Nanobody mutations at a helical site on a PTS IIA component

The target is a IIA component of a phosphotransferase system (PTS) from Lactobacillales. The site is mostly helical, with adjoining loop residues, and rich in charged side chains.

Target sequence: MDGLELTAFNIISTVGTAKSKVMESMDYARKGKFKEAEQLINEANESLRAGEKEHFTVITQEAKEKNVELTLLFMHAEDQLMTTVVLRDVANELLEMNKNFYELKNLVEELAGK

The binder is a 125-residue nanobody, numbered sequentially along its chain.

Starting sequence: QVQLQESGGGLVQAGGSLRLSCAASGRGSSLFLVGWFRQAPGKEREFVAAIGLSLGRTKYVDSVKGRFTISRDNSKNTVYLEMNSLKPEDTAVYYCGATYDGVGLRDLLNNAEYWGQGTQVTVSS

Backbone model:
């Protein structure tokens, strides 16, 4: 049981790092700092891969041994992993929307003589 | 990291045409804005044309409007400058410059992070 609890904490920690980077990336994208935003999303992907590997280990153990006890801590680790994956995908879409916005902003400024 | 390589320059008679290419290697698909600039001997580098890679918005300096066309091929990460009705005053080294970040078209010269090595265009009278 301690091993599964440690695994859940490791997933939560790794995913928390990824989520922080995803949130920061959206701030950079809004400010037109697209290189920094993309770099942060790439770093978040690295952290998410680590969390997904830990998660797969638990799934493999349950499939093999049928001895994984479902806990609130592990369910929390699962929901943090899945919601952060969705947030990362949304951040990628927002990056593209911000690029469109900045190109339109450039057009508006040109038409206004700026 | 992106690397820009210009090509297509050369010697041409006045009234002639050339097509310049700016190929982006590496992370070229993430570029936001690409522009063409030129520098004649003893002069400052000046803006010629730019294209936004999200929506394809273009801008030209007045002296080339109607003669030059900037375009893109995102599948090749390449931006083109089709130069028609060339004049001796178009003689210069042509550079492409690029940025990932959201800057204005008129500010690209001061904010481009990446530059090619340049390609010589010479228009004889």
């Amino acid at each position: 049981m301690d091993g599964l609890e440690l695994t859940a904490f490791n997933i939560i920690s790794t995913v928390g790092t990824a989520k922080s980077k995803v949130m920061e990336s959206m701030d950079y994208a809004r400010k037109g700092k697209f290189k920094e935003a993309e770099q942060l999303i790439n770093e978040a992907n690295e952290s998410l891969r680590a969390g997904e590997k830990e998660h797969f280990t638990v799934i493999t153990q349950e499939a093999k041994e049928k001895n994984v006890e479902l806990t609130l801590l592990f369910m929390h680790a699962e929901d943090q992993l899945m919601t952060t994956v969705v947030l990362r995908d949304v951040a990628n879409e927002l990056l593209e929307m911000n690029k469109n916005f900045y190109e339109l902003k450039n057009l508006v400024e040109e038409l206004a003589g700026k | 990291q992106v690397q820009l390589q210009e090509s297509g320059g050369g010697l041409v008679q006045a009234g002639g045409s050339l097509r310049l290419s700016c190929a982006a290697s590496g992370r070229g698909s993430s570029l936001f804005l690409v522009g063409w600039f030129r520098q004649a001997p003893g002069k400052e580098r000046e803006f010629v044309a730019a294209i936004g890679l999200s929506l394809g918005r273009t801008k030209y300096v007045d002296s080339v409007k109607g003669r030059f066309t900037i375009s893109r091929d995102n599948s090749k990460n390449t931006v083109y400058l089709e130069m028609n009705s060339l004049k001796p005053e178009d003689t210069a080294v042509y550079y492409c410059g690029a940025t990932y970040d959201g800057v204005g078209l008129r500010d690209l010269l001061n904010n481009a992070e990446y530059w090619g090595q340049g390609t010589q265009v010479t228009v004889s009278s």

All structures and binding outcomes are computed from modelled interfaces, not measured. Each variant mutates the reference, the best binder so far, which is initially the starting design.

1. The first variant combines R27->K (CDR1), R57->N (CDR2) and D101->Y (CDR3). Binder R27 and R57 form salt bridges with target E38 and E110, while D101 hydrogen-bonds to the target backbone at F34 and K35. Put simply, the mutations are predicted to make the binder stick less tightly. Both bridges and those backbone bonds disappear, and a new bond from Y101 to target E36 apparently cannot compensate.

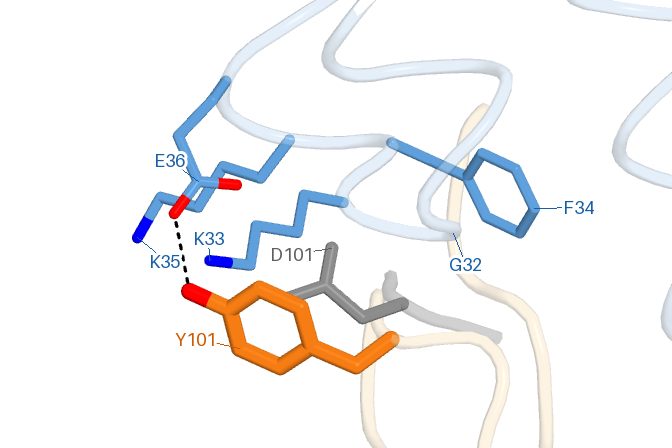
D101->Y near target K33, F34, K35 and E36, with the old side chain gray, the new one orange and target residues blue. Dashes in these pictures mark polar contacts in a single prediction; the text follows the consensus of the predictions, so the two can differ.

2. L55->F, D101->V and V103->Y are made together. Binder L55 rests against target N100, E103 and L104, D101 holds the target backbone, and V103 makes a backbone hydrogen bond with target N106. Of the two designs, the reference is predicted to bind far better. The variant has no reliable modelled placement, so contacts cannot explain the loss.

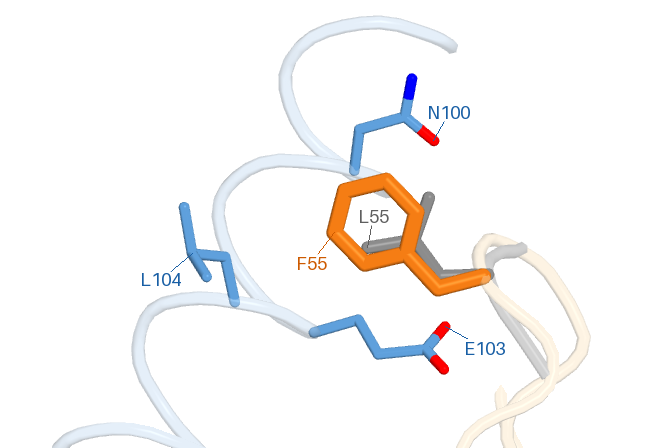
L55->F beside target N100, E103 and L104.

3. This variant carries S54->R, L55->F and Y100->E. Binder S54 touches target K99, N100 and E103, L55 lies alongside, and Y100 leans on target K35. Compared with the reference, the mutations produce tighter predicted binding, and all are carried forward. R54 reaches target E96 for a salt bridge, F55 covers N100 and E103, and binder E113 now pairs with target K35. The new charge pairs may outweigh repulsion between R54 and target K99, and between E100 and target E38.

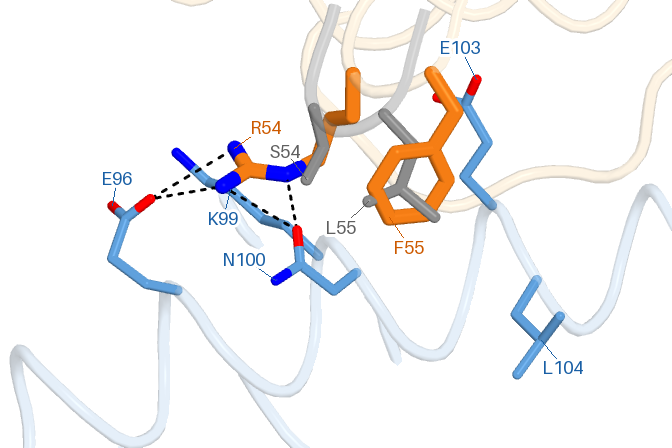
S54->R and L55->F among target E96, K99, N100 and E103.

4. F55->L and D101->N alter the ring lying on target N100 and E103 and the carboxylate bound to the backbone of target F34 and K35. Predicted affinity is much lower. The model cannot place the variant with confidence. Since leucine is tolerated in the starting design, suspicion falls on losing D101.

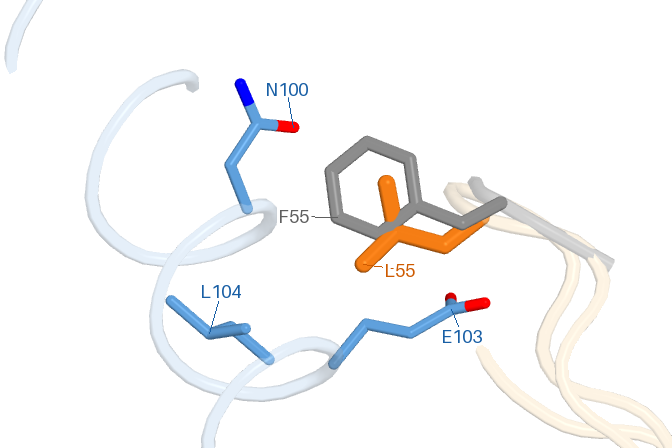
F55->L near target N100, E103 and L104, with the variant superimposed on the earlier design's pose.

5. R57->V replaces an arginine that, in this reference, only rests on target L107. Predicted binding strength grows, and the variant becomes the reference. V57 contacts target E103 and L107 and makes a backbone hydrogen bond with E103, while binder L105 settles against target E110. A compact nonpolar side chain probably fits beside the leucine better than a long, unpaired charged one.

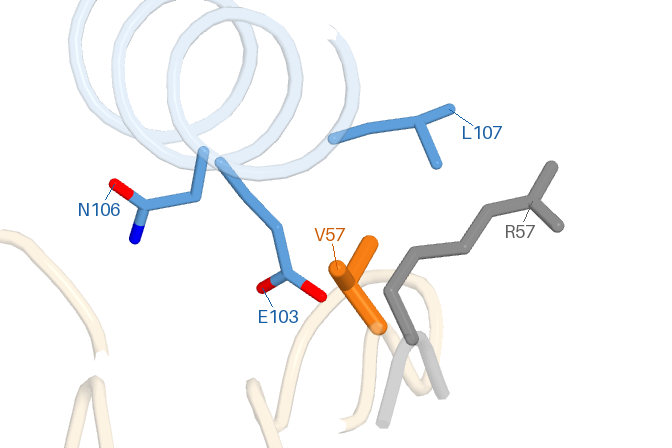
R57->V beside target E103, N106 and L107.

6. G52->Y, G56->R and G104->N add side chains at three glycines. Binder G52 grazes target E103, G56 bonds to it through the backbone, and G104 brushes target N106. The binder is predicted to stick about as tightly as before, so the reference stands. Y52 and N104 hydrogen-bond to target E110 and E109 respectively, but binder positions 53, 56 and 57 lose their backbone bonds to E103. Gains and losses plausibly cancel.

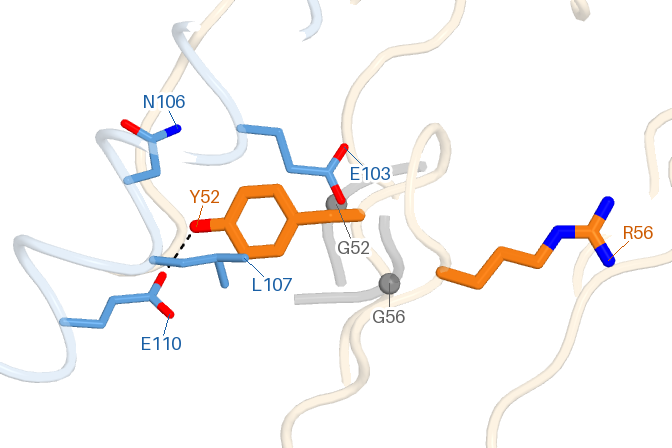
G52->Y and G56->R near target E103, N106, L107 and E110.

7. F55->L is combined with D101->G and G102->N. Binder F55 covers target N100 and E103, while D101 and G102 bond to the target backbone at F34, K35 and G32. Of the two, the reference is the far stronger predicted binder. L55 still touches target E103 and N102 adds a bond to target N106, but G101 makes only glancing contact and binder Y114 releases target K35. Losing the aspartate's grip is a likely cause, though it is not isolated.

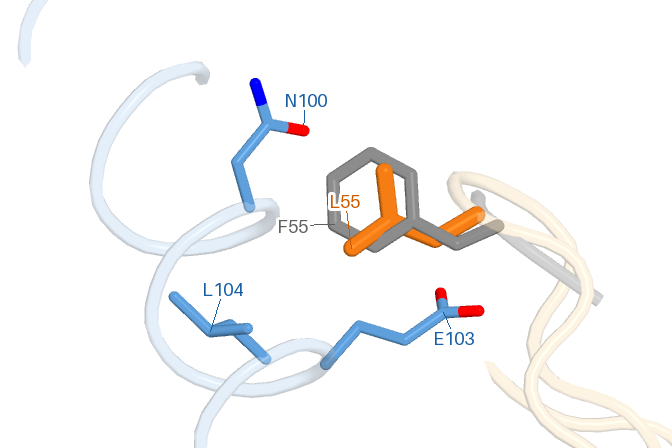
F55->L beside target N100, E103 and L104.

8. The mutations are G52->E, R54->K and E100->Q. Binder G52 lies near target E103, R54 pairs with target E96, and E100 rests on target K35. Together they produce much looser predicted binding. E52 puts negative charge beside E103, K54 makes no bridge to E96, and binder R27 parts from target E38. Repulsion and lost charge pairs probably both contribute.

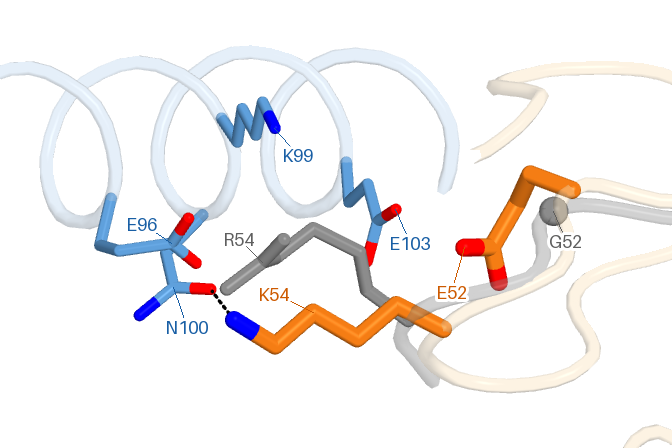
R54->K and G52->E near target E96, K99, N100 and E103.

9. This variant introduces F32->Y, F55->M and G102->A. Binder F32 sits among target F34, K99, Y102 and E103, F55 covers N100 and E103, and G102 bonds to target G32. Predicted affinity is similar, and none is retained. Y32 hydrogen-bonds to the target backbone, M55 reproduces the ring's contacts, and A102 touches target F34 and Y102. Small losses elsewhere may offset these additions.

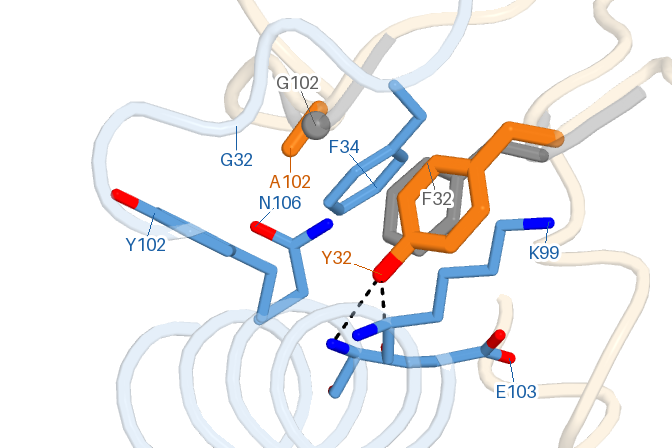
F32->Y and G102->A around target G32, F34, K99 and Y102.

10. R27->K alone changes the binder's partner for target E38. Predicted binding strength persists, leaving the reference in place. K27 only skims target E38 and N42, so the salt bridge seems dispensable, and this mutation alone is unlikely to explain variant 1.

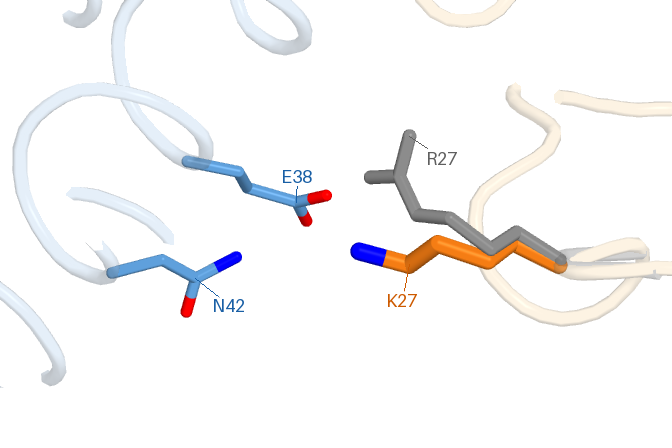
R27->K near target E38 and N42.

11. R54->L replaces the side chain that bridges to target E96 and hydrogen-bonds to target N100. The mutation is predicted to make the binder stick less tightly. L54 lies against target K99 and E103 but loses both polar links, which suggests that nonpolar contact cannot substitute for arginine's charge and hydrogen bonding here.

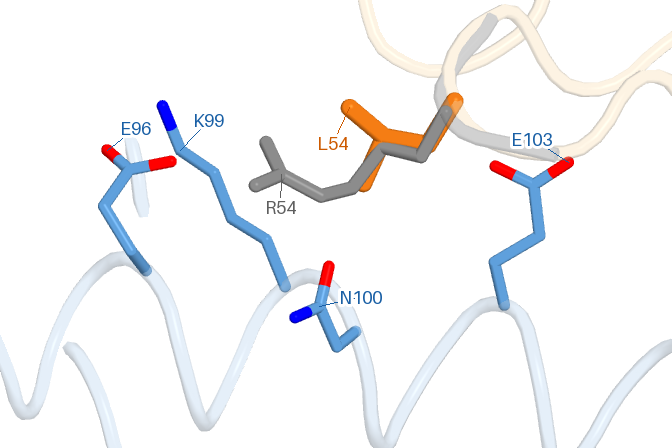
R54->L among target E96, K99, N100 and E103.

12. F55->G removes the ring lying on target N100 and E103. Neither design is clearly the better predicted binder, and the reference is kept. G55 preserves the backbone bond to E103, while binder L53, R54 and V57 pick up target contacts. The main chain appears to matter more here than the ring.

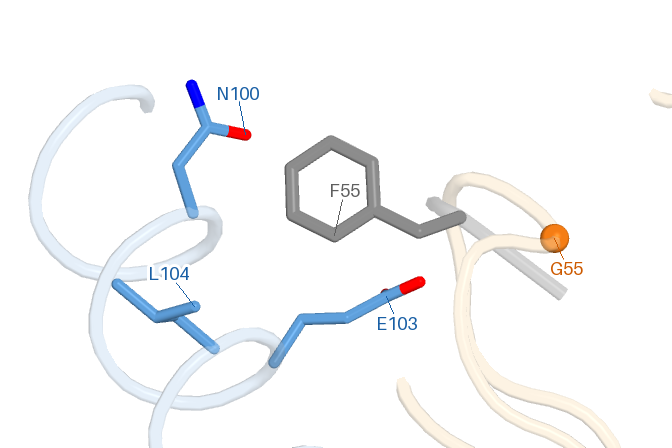
F55->G beside target N100, E103 and L104.

13. L53->V alters a CDR2 residue whose backbone bonds to target E103. It produces equivalent predicted binding and is not adopted. V53 retains only faint contact, so this one bond may be expendable while its neighbours remain.

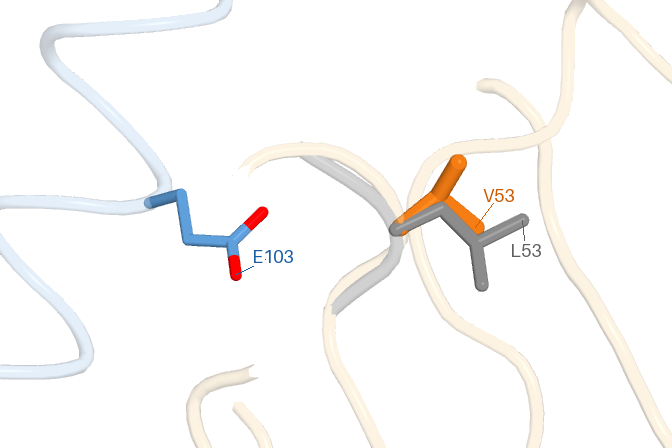
L53->V next to target E103.

14. G104->T adds a small polar side chain where the binder brushes target N106. Predicted affinity is similar, so the reference is unchanged. T104 only grazes target N106 and E109, and is probably too short to engage the glutamate.

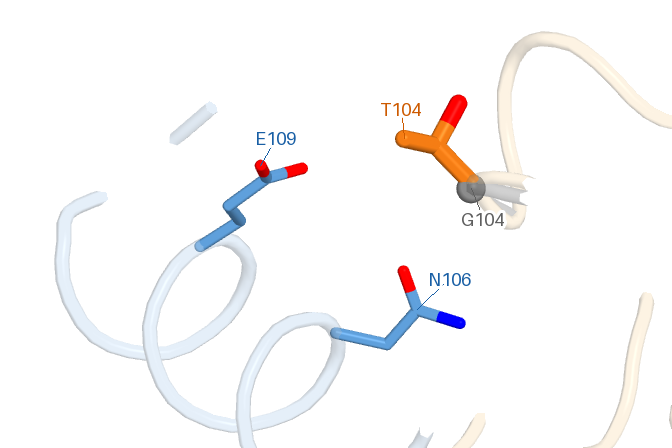
G104->T near target N106 and E109.

15. K59->R and G104->R are made together. Binder K59 forms a salt bridge with target E110, and G104 hardly reaches target N106. Predicted binding strength grows, and both are carried forward. R59 keeps the bridge and adds a bond to the backbone of target K114, while binder R104 and R106 both pair with target E109. Long, positive side chains appear to suit this acidic stretch, although the two mutations' contributions cannot be separated.

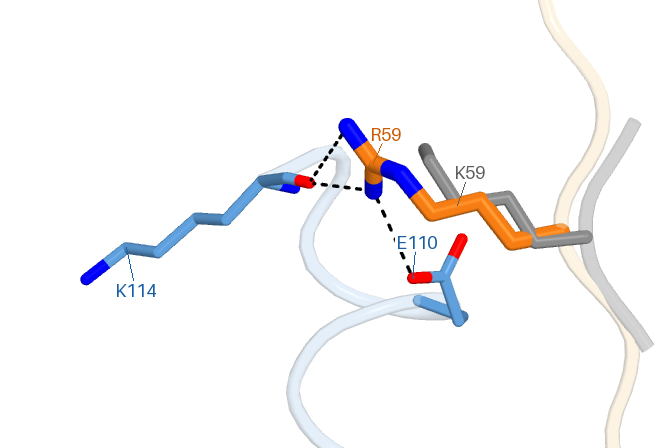
K59->R beside target E110 and K114.

16. G102->N alone changes the residue whose backbone bonds to target G32. The binder is predicted to stick much as before, and the reference stays. N102 keeps that bond, touches target F34 and Y102, and hydrogen-bonds to target N106, but binder V103 and L105 lose their backbone bonds to N106. The exchange appears roughly even.

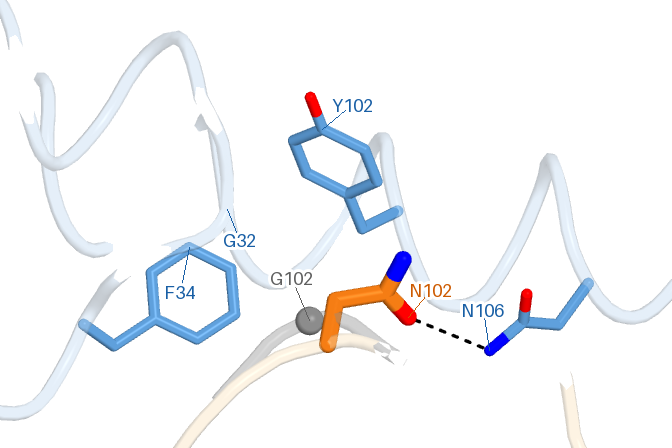
G102->N among target G32, F34, Y102 and N106.

The best design overall is variant 15, carrying S54->R, L55->F, R57->V, K59->R, Y100->E and G104->R. It is predicted to bind far better than the starting design, with a confidently modelled interface.

Final sequence: QVQLQESGGGLVQAGGSLRLSCAASGRGSSLFLVGWFRQAPGKEREFVAAIGLRFGVTRYVDSVKGRFTISRDNSKNTVYLEMNSLKPEDTAVYYCGATEDGVRLRDLLNNAEYWGQGTQVTVSS

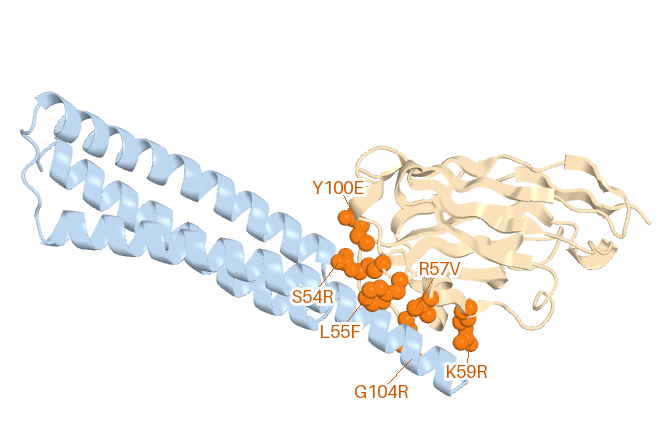
The final complex, with the target pale blue, the binder pale orange and side chains that differ from the start as orange spheres.

The predictions favor a binder that meets the target's glutamates with arginines: position 54 for E96 and, as a jointly tested pair, 59 and 104 for E110 and E109. They favor compact, nonpolar valine at binder position 57 against target L107, and a CDR2 backbone that hydrogen-bonds to target E103. Aspartate at binder position 101, holding the backbone of target F34 and K35, appears important, as every variant lacking it fares worse, though always alongside other mutations. Binder position 32 remains aromatic throughout, beside target F34, while 27, 53, 55 and 102 tolerate some substitution. The changes to avoid are replacing R54 or D101 and, more tentatively, placing an acidic side chain at binder position 52 beside target E103.